A minibinder against immunity protein 50, one mutant at a time

The starting design is a 66-residue minibinder that lays two helices against immunity protein 50, from a polymorphic toxin system of Flavobacterium. All structures and changes in binding described here come from computation, and none from measurement.

Target: MTEKLIENYQDFGDALILNVEYKSNIDLSNNTFKSGISEVILIISCFNRLKENTREIIKIKFSDIEDFRFVKYDRMIMDTYIGKENEFYLIDFDPIISTDKNENWINKKNSNSELSIKFKNLHYEKIE

Starting design: GLEEEIEAVEKVIFLIIQAIEEIENSPDPDSPVNKIKLFVLRERLEETRAYLKQRQAKLAEQRANQ

A model of the two together, with the target as the first chain:
Amino acid sequence: MTEKLIENYQDFGDALILNVEYKSNIDLSNNTFKSGISEVILIISCFNRLKENTREIIKIKFSDIEDFRFVKYDRMIMDTYIGKENEFYLIDFDPIISTDKNENWINKKNSNSELSIKFKNLHYEKIE
Amino acid sequence: GLEEEIEAVEKVIFLIIQAIEEIENSPDPDSPVNKIKLFVLRERLEETRAYLKQRQAKLAEQRANQ
């Protein structure tokens, strides 16, 4: 699913974050706490780059959350860093943007990102 | 639907213009990274305006067929 998301929406350029939700999913009837039951849900207005830049609203559910950073994020997405390390993906909607030695646009993860998610799995769907 | 999409695209256009102005009014608008940001934003603005025109034409076509 992560690879399919990236193929369709790519850098999420010009996207607008409409909603951010974090669910701890703590079970009060259980005496044990398990890491990885948390979920993050994003609702995003974005262009589908594989469908002639059709504007869509999508819902992304991230599961098996290793790390989640969220500070007030009410601006348009300029670029997105997407990486994989071992079993985790990192998506950073607030990457560091710079230029390489040939003056090409490059990005890298931002340790102070205002919106980033490190996770194992995601599911997404178009919701109009 | 199509009307809501057009409203979202109009907001995107406004935000792109605002981002361009913020960079143009920054202390270092001619830096290599800001030159590339401006180039990309201006291309995105042109593309998004073209998309808006296409969607507005589709809405007018739908209303004419009612």

On the binder's first helix, E5 and V9 rest against target R55, K11 and V12 against target L16, and L15 and I16 against target M76. V12 also meets target D14. On the second helix, V33, I36, K37, V40 and L41 cover a patch that includes target M78, I97 and W105. Binder R44 forms salt bridges with target D11 and D14, while binder Y51 lies against target F47, T54 and R55. Substitutions are always in the binder, and each mutant is compared with its parent, the best design so far.

Could A19→D cost the binder some of its grip on the target? No, the predicted grip tightens. On the first helix, A19 has no steady contact, and the aspartate only grazes target M76. Binder V12 and Y51 meanwhile stop packing against target L16 and R55, respectively, so the contacts do not explain the gain. This mutant becomes the parent.

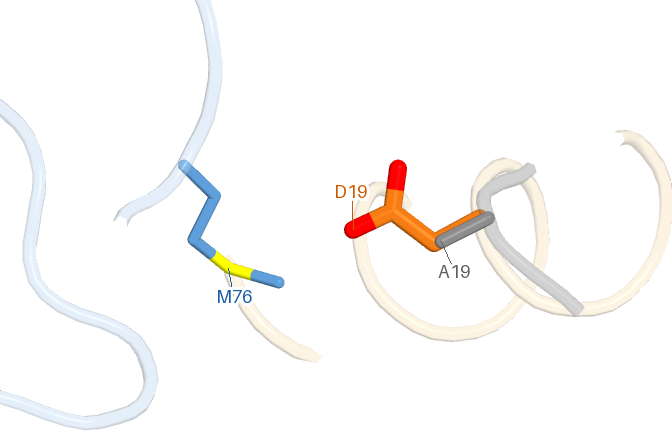
A19→D beside target M76, with the old side chain in gray, the new one in orange and the target in blue. Throughout, dashed lines are the polar contacts of just the one model drawn; some don't hold up in repeat predictions, and the text doesn't count them.

Is binding diminished in the L15→W mutant? Yes, it is predicted to weaken. Leucine and tryptophan both lie against target L16 and M76. The larger ring finds no new partner in this parent, which may leave its bulk unrewarded. The leucine stays.

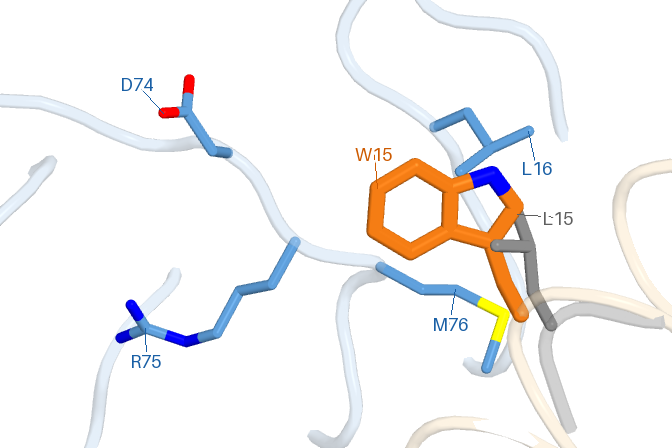
L15→W with target L16, D74, R75 and M76.

Does V33→T + V40→F + R44→W do anything to binding at all? Yes, predicted binding falls sharply, and the mutant has no reliable placement on the target. In the parent, these second-helix residues meet target I97 and S98 (V33), W105 (V40), and D11, D14 and the M78 backbone (R44). Tryptophan cannot replace arginine's salt bridge to D11, a plausible cause, though any of the three substitutions could contribute. None is kept.

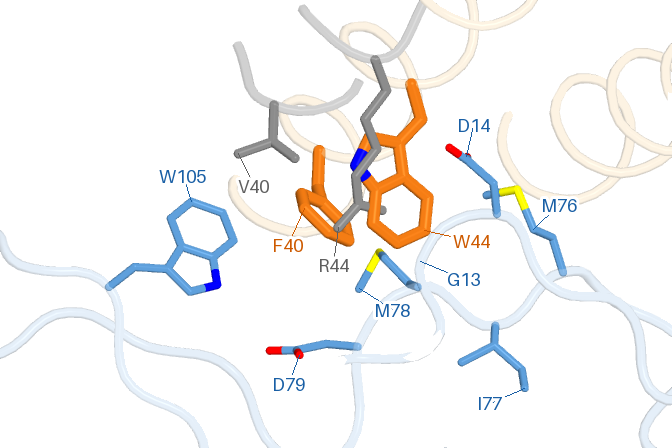
R44→W and V40→F near target D14, M76, M78 and W105.

What is the verdict on V12→R? It is strongly detrimental in the prediction, with no dependable model of the complex. Binder V12 packs against target D14, so an arginine might seem a natural partner for that acid. The likelier reading is that this spot has too little room for a long, charged side chain. The valine is retained.

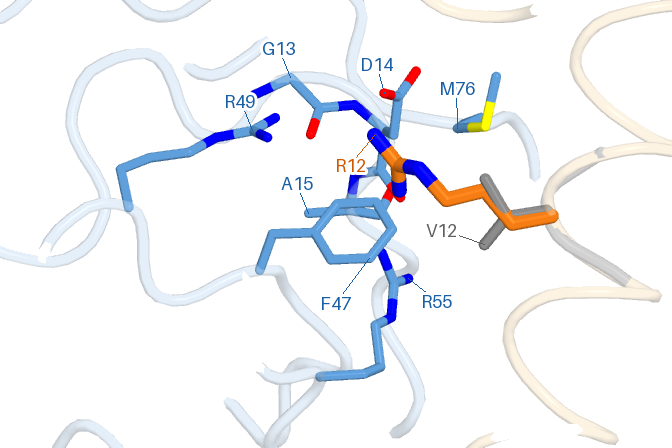
V12→R laid onto the parent's pose, among target residues including D14, F47, R55 and M76.

Is the binder improved by A8→L + I16→L? It appears so, as computed binding strengthens. A8 has no steady partner, whereas leucine reaches target R55, whose long stem offers a nonpolar surface. Binder position 16 keeps its contacts with target D14 and M76, and binder V12 now meets M76 too. Fuller packing along the first helix may be the reason, but neither substitution is tested alone. Both pass into the new parent.

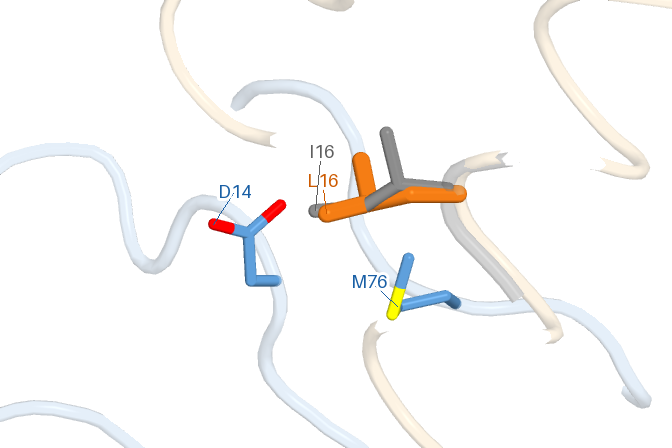
I16→L beside target D14 and M76.

Could V40→I + L41→N + Y51→N loosen the grip? Yes, the modelled grip loosens greatly. Isoleucine still lies on target W105, but N41 only brushes target M78, where leucine packs. Binder N51 hydrogen-bonds to the backbone of target N53, giving up the tyrosine's bond to the R55 backbone and its packing on F47 and T54. Binder V33 also leaves target I97 and S98, and new first-helix contacts do not make up the difference. Trading large side chains for small polar ones probably costs packing, and the parent stands.

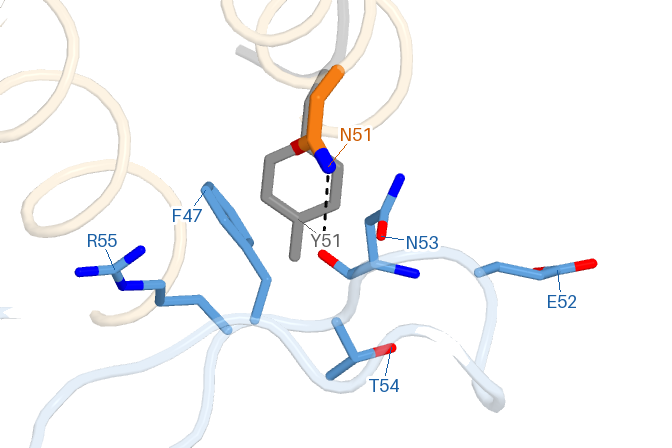
Y51→N with target F47, N53, T54 and R55.

Does the K11→E mutant bind any less well? No, predicted binding is essentially unchanged. Neither lysine nor glutamate holds a steady target contact in this parent, which may be why reversing the charge matters so little. The substitution is not carried forward.

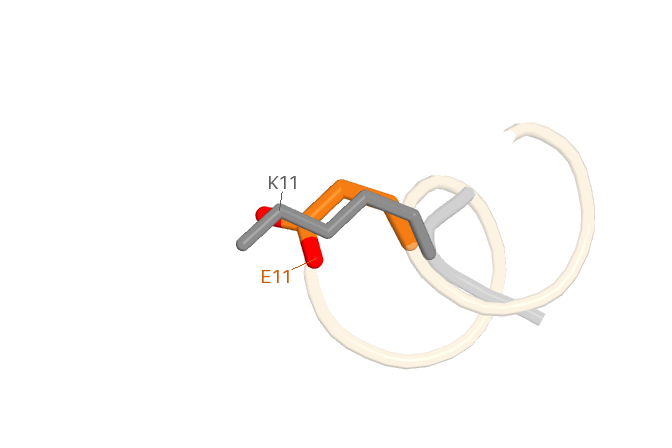
K11→E, with no target residue near enough to be drawn.

Does L15→V make any difference to binding? Yes, it is predicted to weaken it severely, and no convincing pose emerges. Binder L15 reaches target L16 and M76. Valine is also hydrophobic, but it is shorter and its branching suits a helix less well, so lost reach or a less stable helix could be responsible. The parent keeps its leucine.

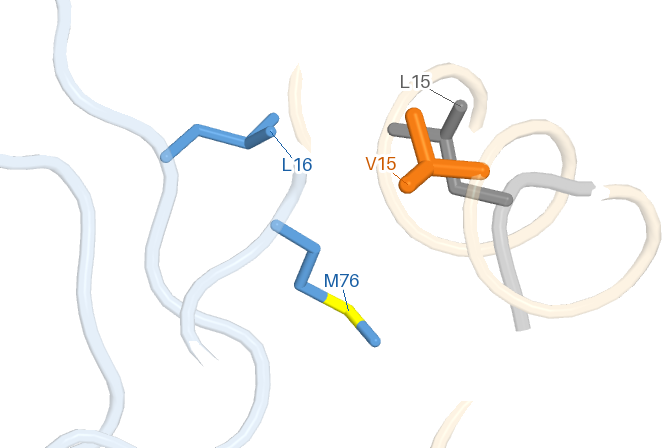
L15→V beside target L16 and M76.

And the verdict on E4→L? Beneficial, according to the prediction. Near the start of the first helix, E4 has no steady contact, while leucine lightly touches target I57 and E128. Binder L8 now packs on I57 as well. The substitution may extend a nonpolar patch while removing a negative charge near E128. This mutant takes over as parent.

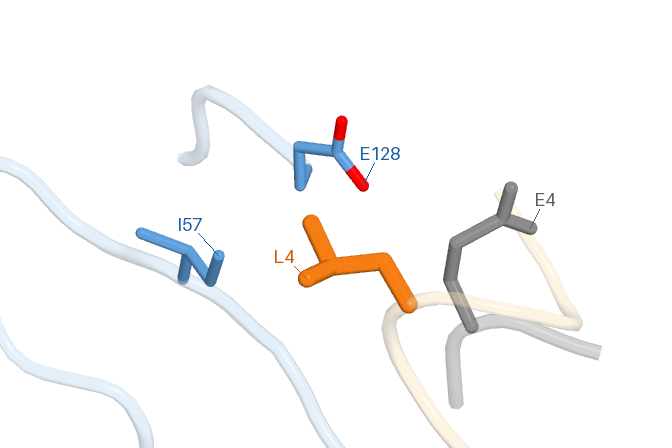
E4→L next to target I57 and E128.

Is this parent improved by L15→W? It appears not, since computed binding hardly moves. Leucine here rests on target M76, and tryptophan adds R75 in the same loop. That extra contact may be why the ring is now tolerated, but it brings no clear gain and is not adopted.

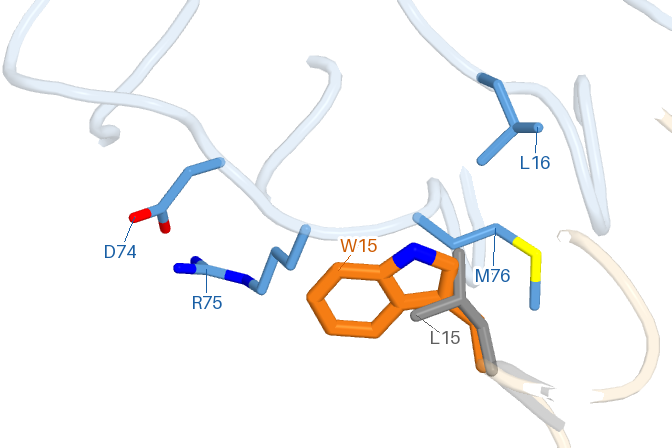
L15→W with target L16, D74, R75 and M76.

Could L8→F + V12→I + K37→R cost the binder some grip? Yes, a great deal in the prediction, which no longer places the binder with any certainty. In the parent, L8 sits on target S45 and I57, V12 on target D14, L16 and M76, and K37 on target M78, I97 and W105. Each replacement is chemically similar but larger, so crowding is a reasonable guess, though its location is unresolved. All three are dropped.

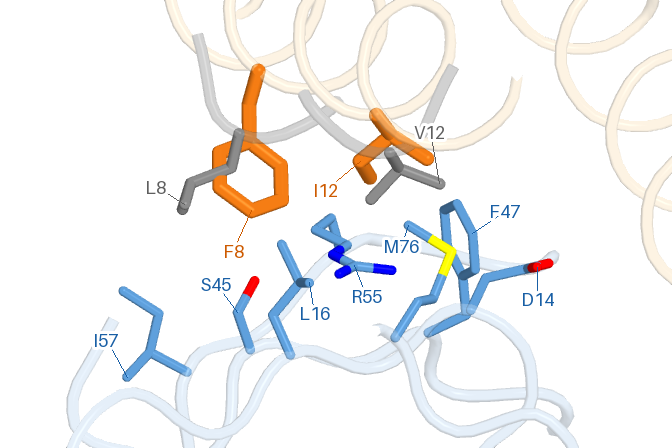
V12→I and L8→F among target D14, L16, S45, I57 and M76.

Is binding diminished with G1→K + V9→E + V33→Q? Yes, it is expected to be far weaker, and the model settles on no trustworthy arrangement. Binder G1 only skims target E128, but V9 packs on target R55 and V33 on target I97 and S98. Longer, polar side chains may spoil the fit of the two valines, even though glutamate could in principle pair with R55. The effects cannot be separated, and the parent is unchanged.

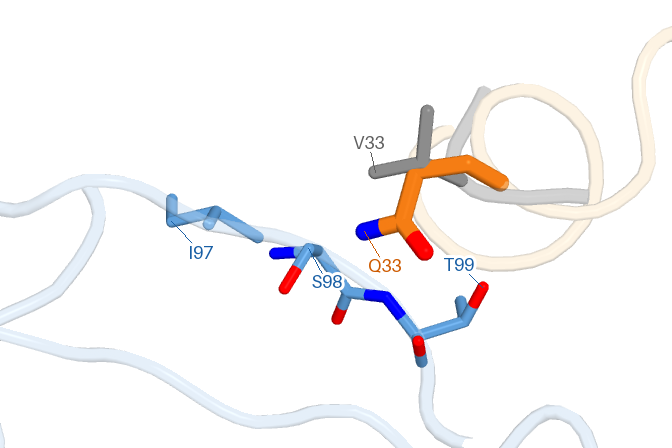
V33→Q laid onto the parent's pose, beside target I97, S98 and T99.

Does V12→A affect binding at all? Yes, it weakens predicted binding. Valine packs against target D14, L16 and M76, whereas alanine only grazes these and R55. Taken with the arginine result, this suggests a space that needs filling but has limited room. V12 stays.

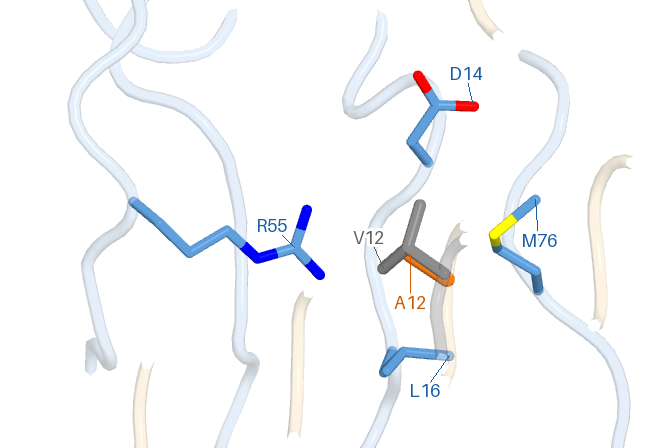
V12→A with target D14, L16, R55 and M76.

What is the verdict on I36→N + Y51→H? The pair is predicted to be very detrimental, leaving the binding pose uncertain. In the parent, I36 lies on target W105, and Y51 covers target F47, T54 and R55 while bonding to the R55 backbone. Asparagine is a poor match for a tryptophan face, and histidine lacks tyrosine's reach and hydroxyl. Either could account for the loss, and neither is kept.

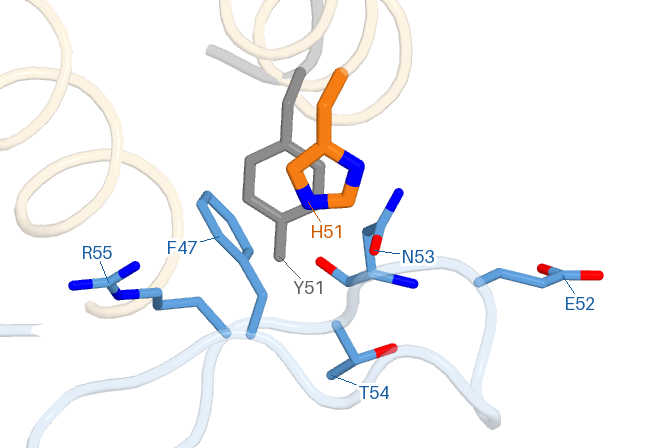
Y51→H with target F47, N53, T54 and R55.

Is the binder improved by L15→W + E47→K? It appears not, as predicted binding stays about level. Tryptophan again adds target R75 to leucine's contact with M76. Binder position 47, on the second helix, has no steady partner with either charge. The result resembles L15→W alone, and the parent remains.

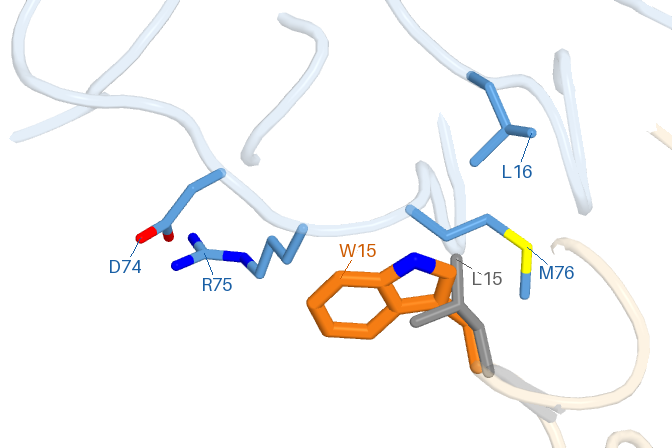
L15→W near target L16, D74, R75 and M76.

Could K11→E + F14→R + L15→W weaken the binder's grip? No, the computed grip tightens. Binder E11 packs on target L16, which the lysine only brushes, and W15 spreads beyond target M76 to D74 and R75. Binder position 14 has no steady contact before or after, and binder L16 loses its contact with target D14. Broader coverage of the loop may help. However, K11→E and L15→W have each given no gain alone, and F14→R is never isolated, so the credit belongs to the combination. All three are kept.

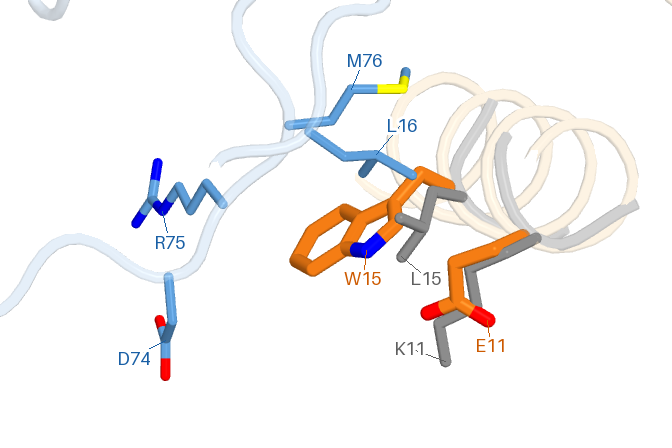
L15→W and K11→E with target L16, D74, R75 and M76.

This mutant is the best design overall, with a confidently modelled interface and far better predicted binding than the start. It carries E4→L + A8→L + K11→E + F14→R + L15→W + I16→L + A19→D, all on the first helix.

Final design: GLELEIELVEEVIRWLIQDIEEIENSPDPDSPVNKIKLFVLRERLEETRAYLKQRQAKLAEQRANQ

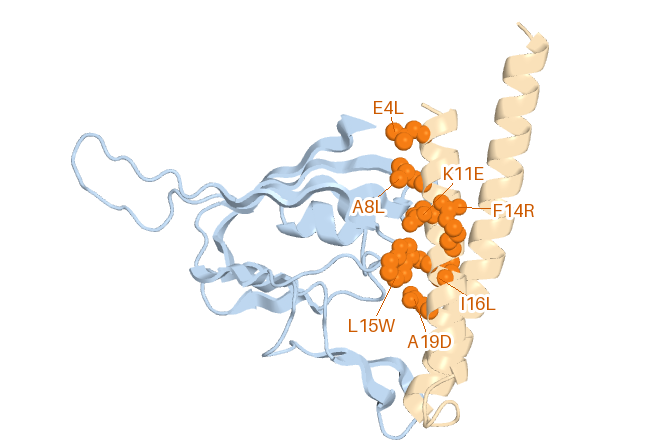
The final complex, with the target in pale blue, the binder in pale orange and the side chains that differ from the start as orange spheres.

For this target, the predictions favor a closely fitted, largely nonpolar first helix. That means leucines at binder positions 4 and 8 near target I57, valine at 9 against target R55, and valine at 12 between target D14, L16 and M76. Binder positions 15 and 16 cover target M76, with leucine at 16 and either leucine or, depending on the other substitutions, tryptophan at 15.

On the second helix, the predictions favor keeping V33, I36, K37, V40 and L41 over target M78, I97 and W105, with R44 paired to target D11 and D14 and Y51 against target F47 and R55. This evidence is less direct, because these residues are only ever changed in groups. The clearest things to avoid are arginine or alanine at binder position 12 and valine at 15. Polar replacements for the packing residues, and enlarging several of them at once, also fare badly in the predictions.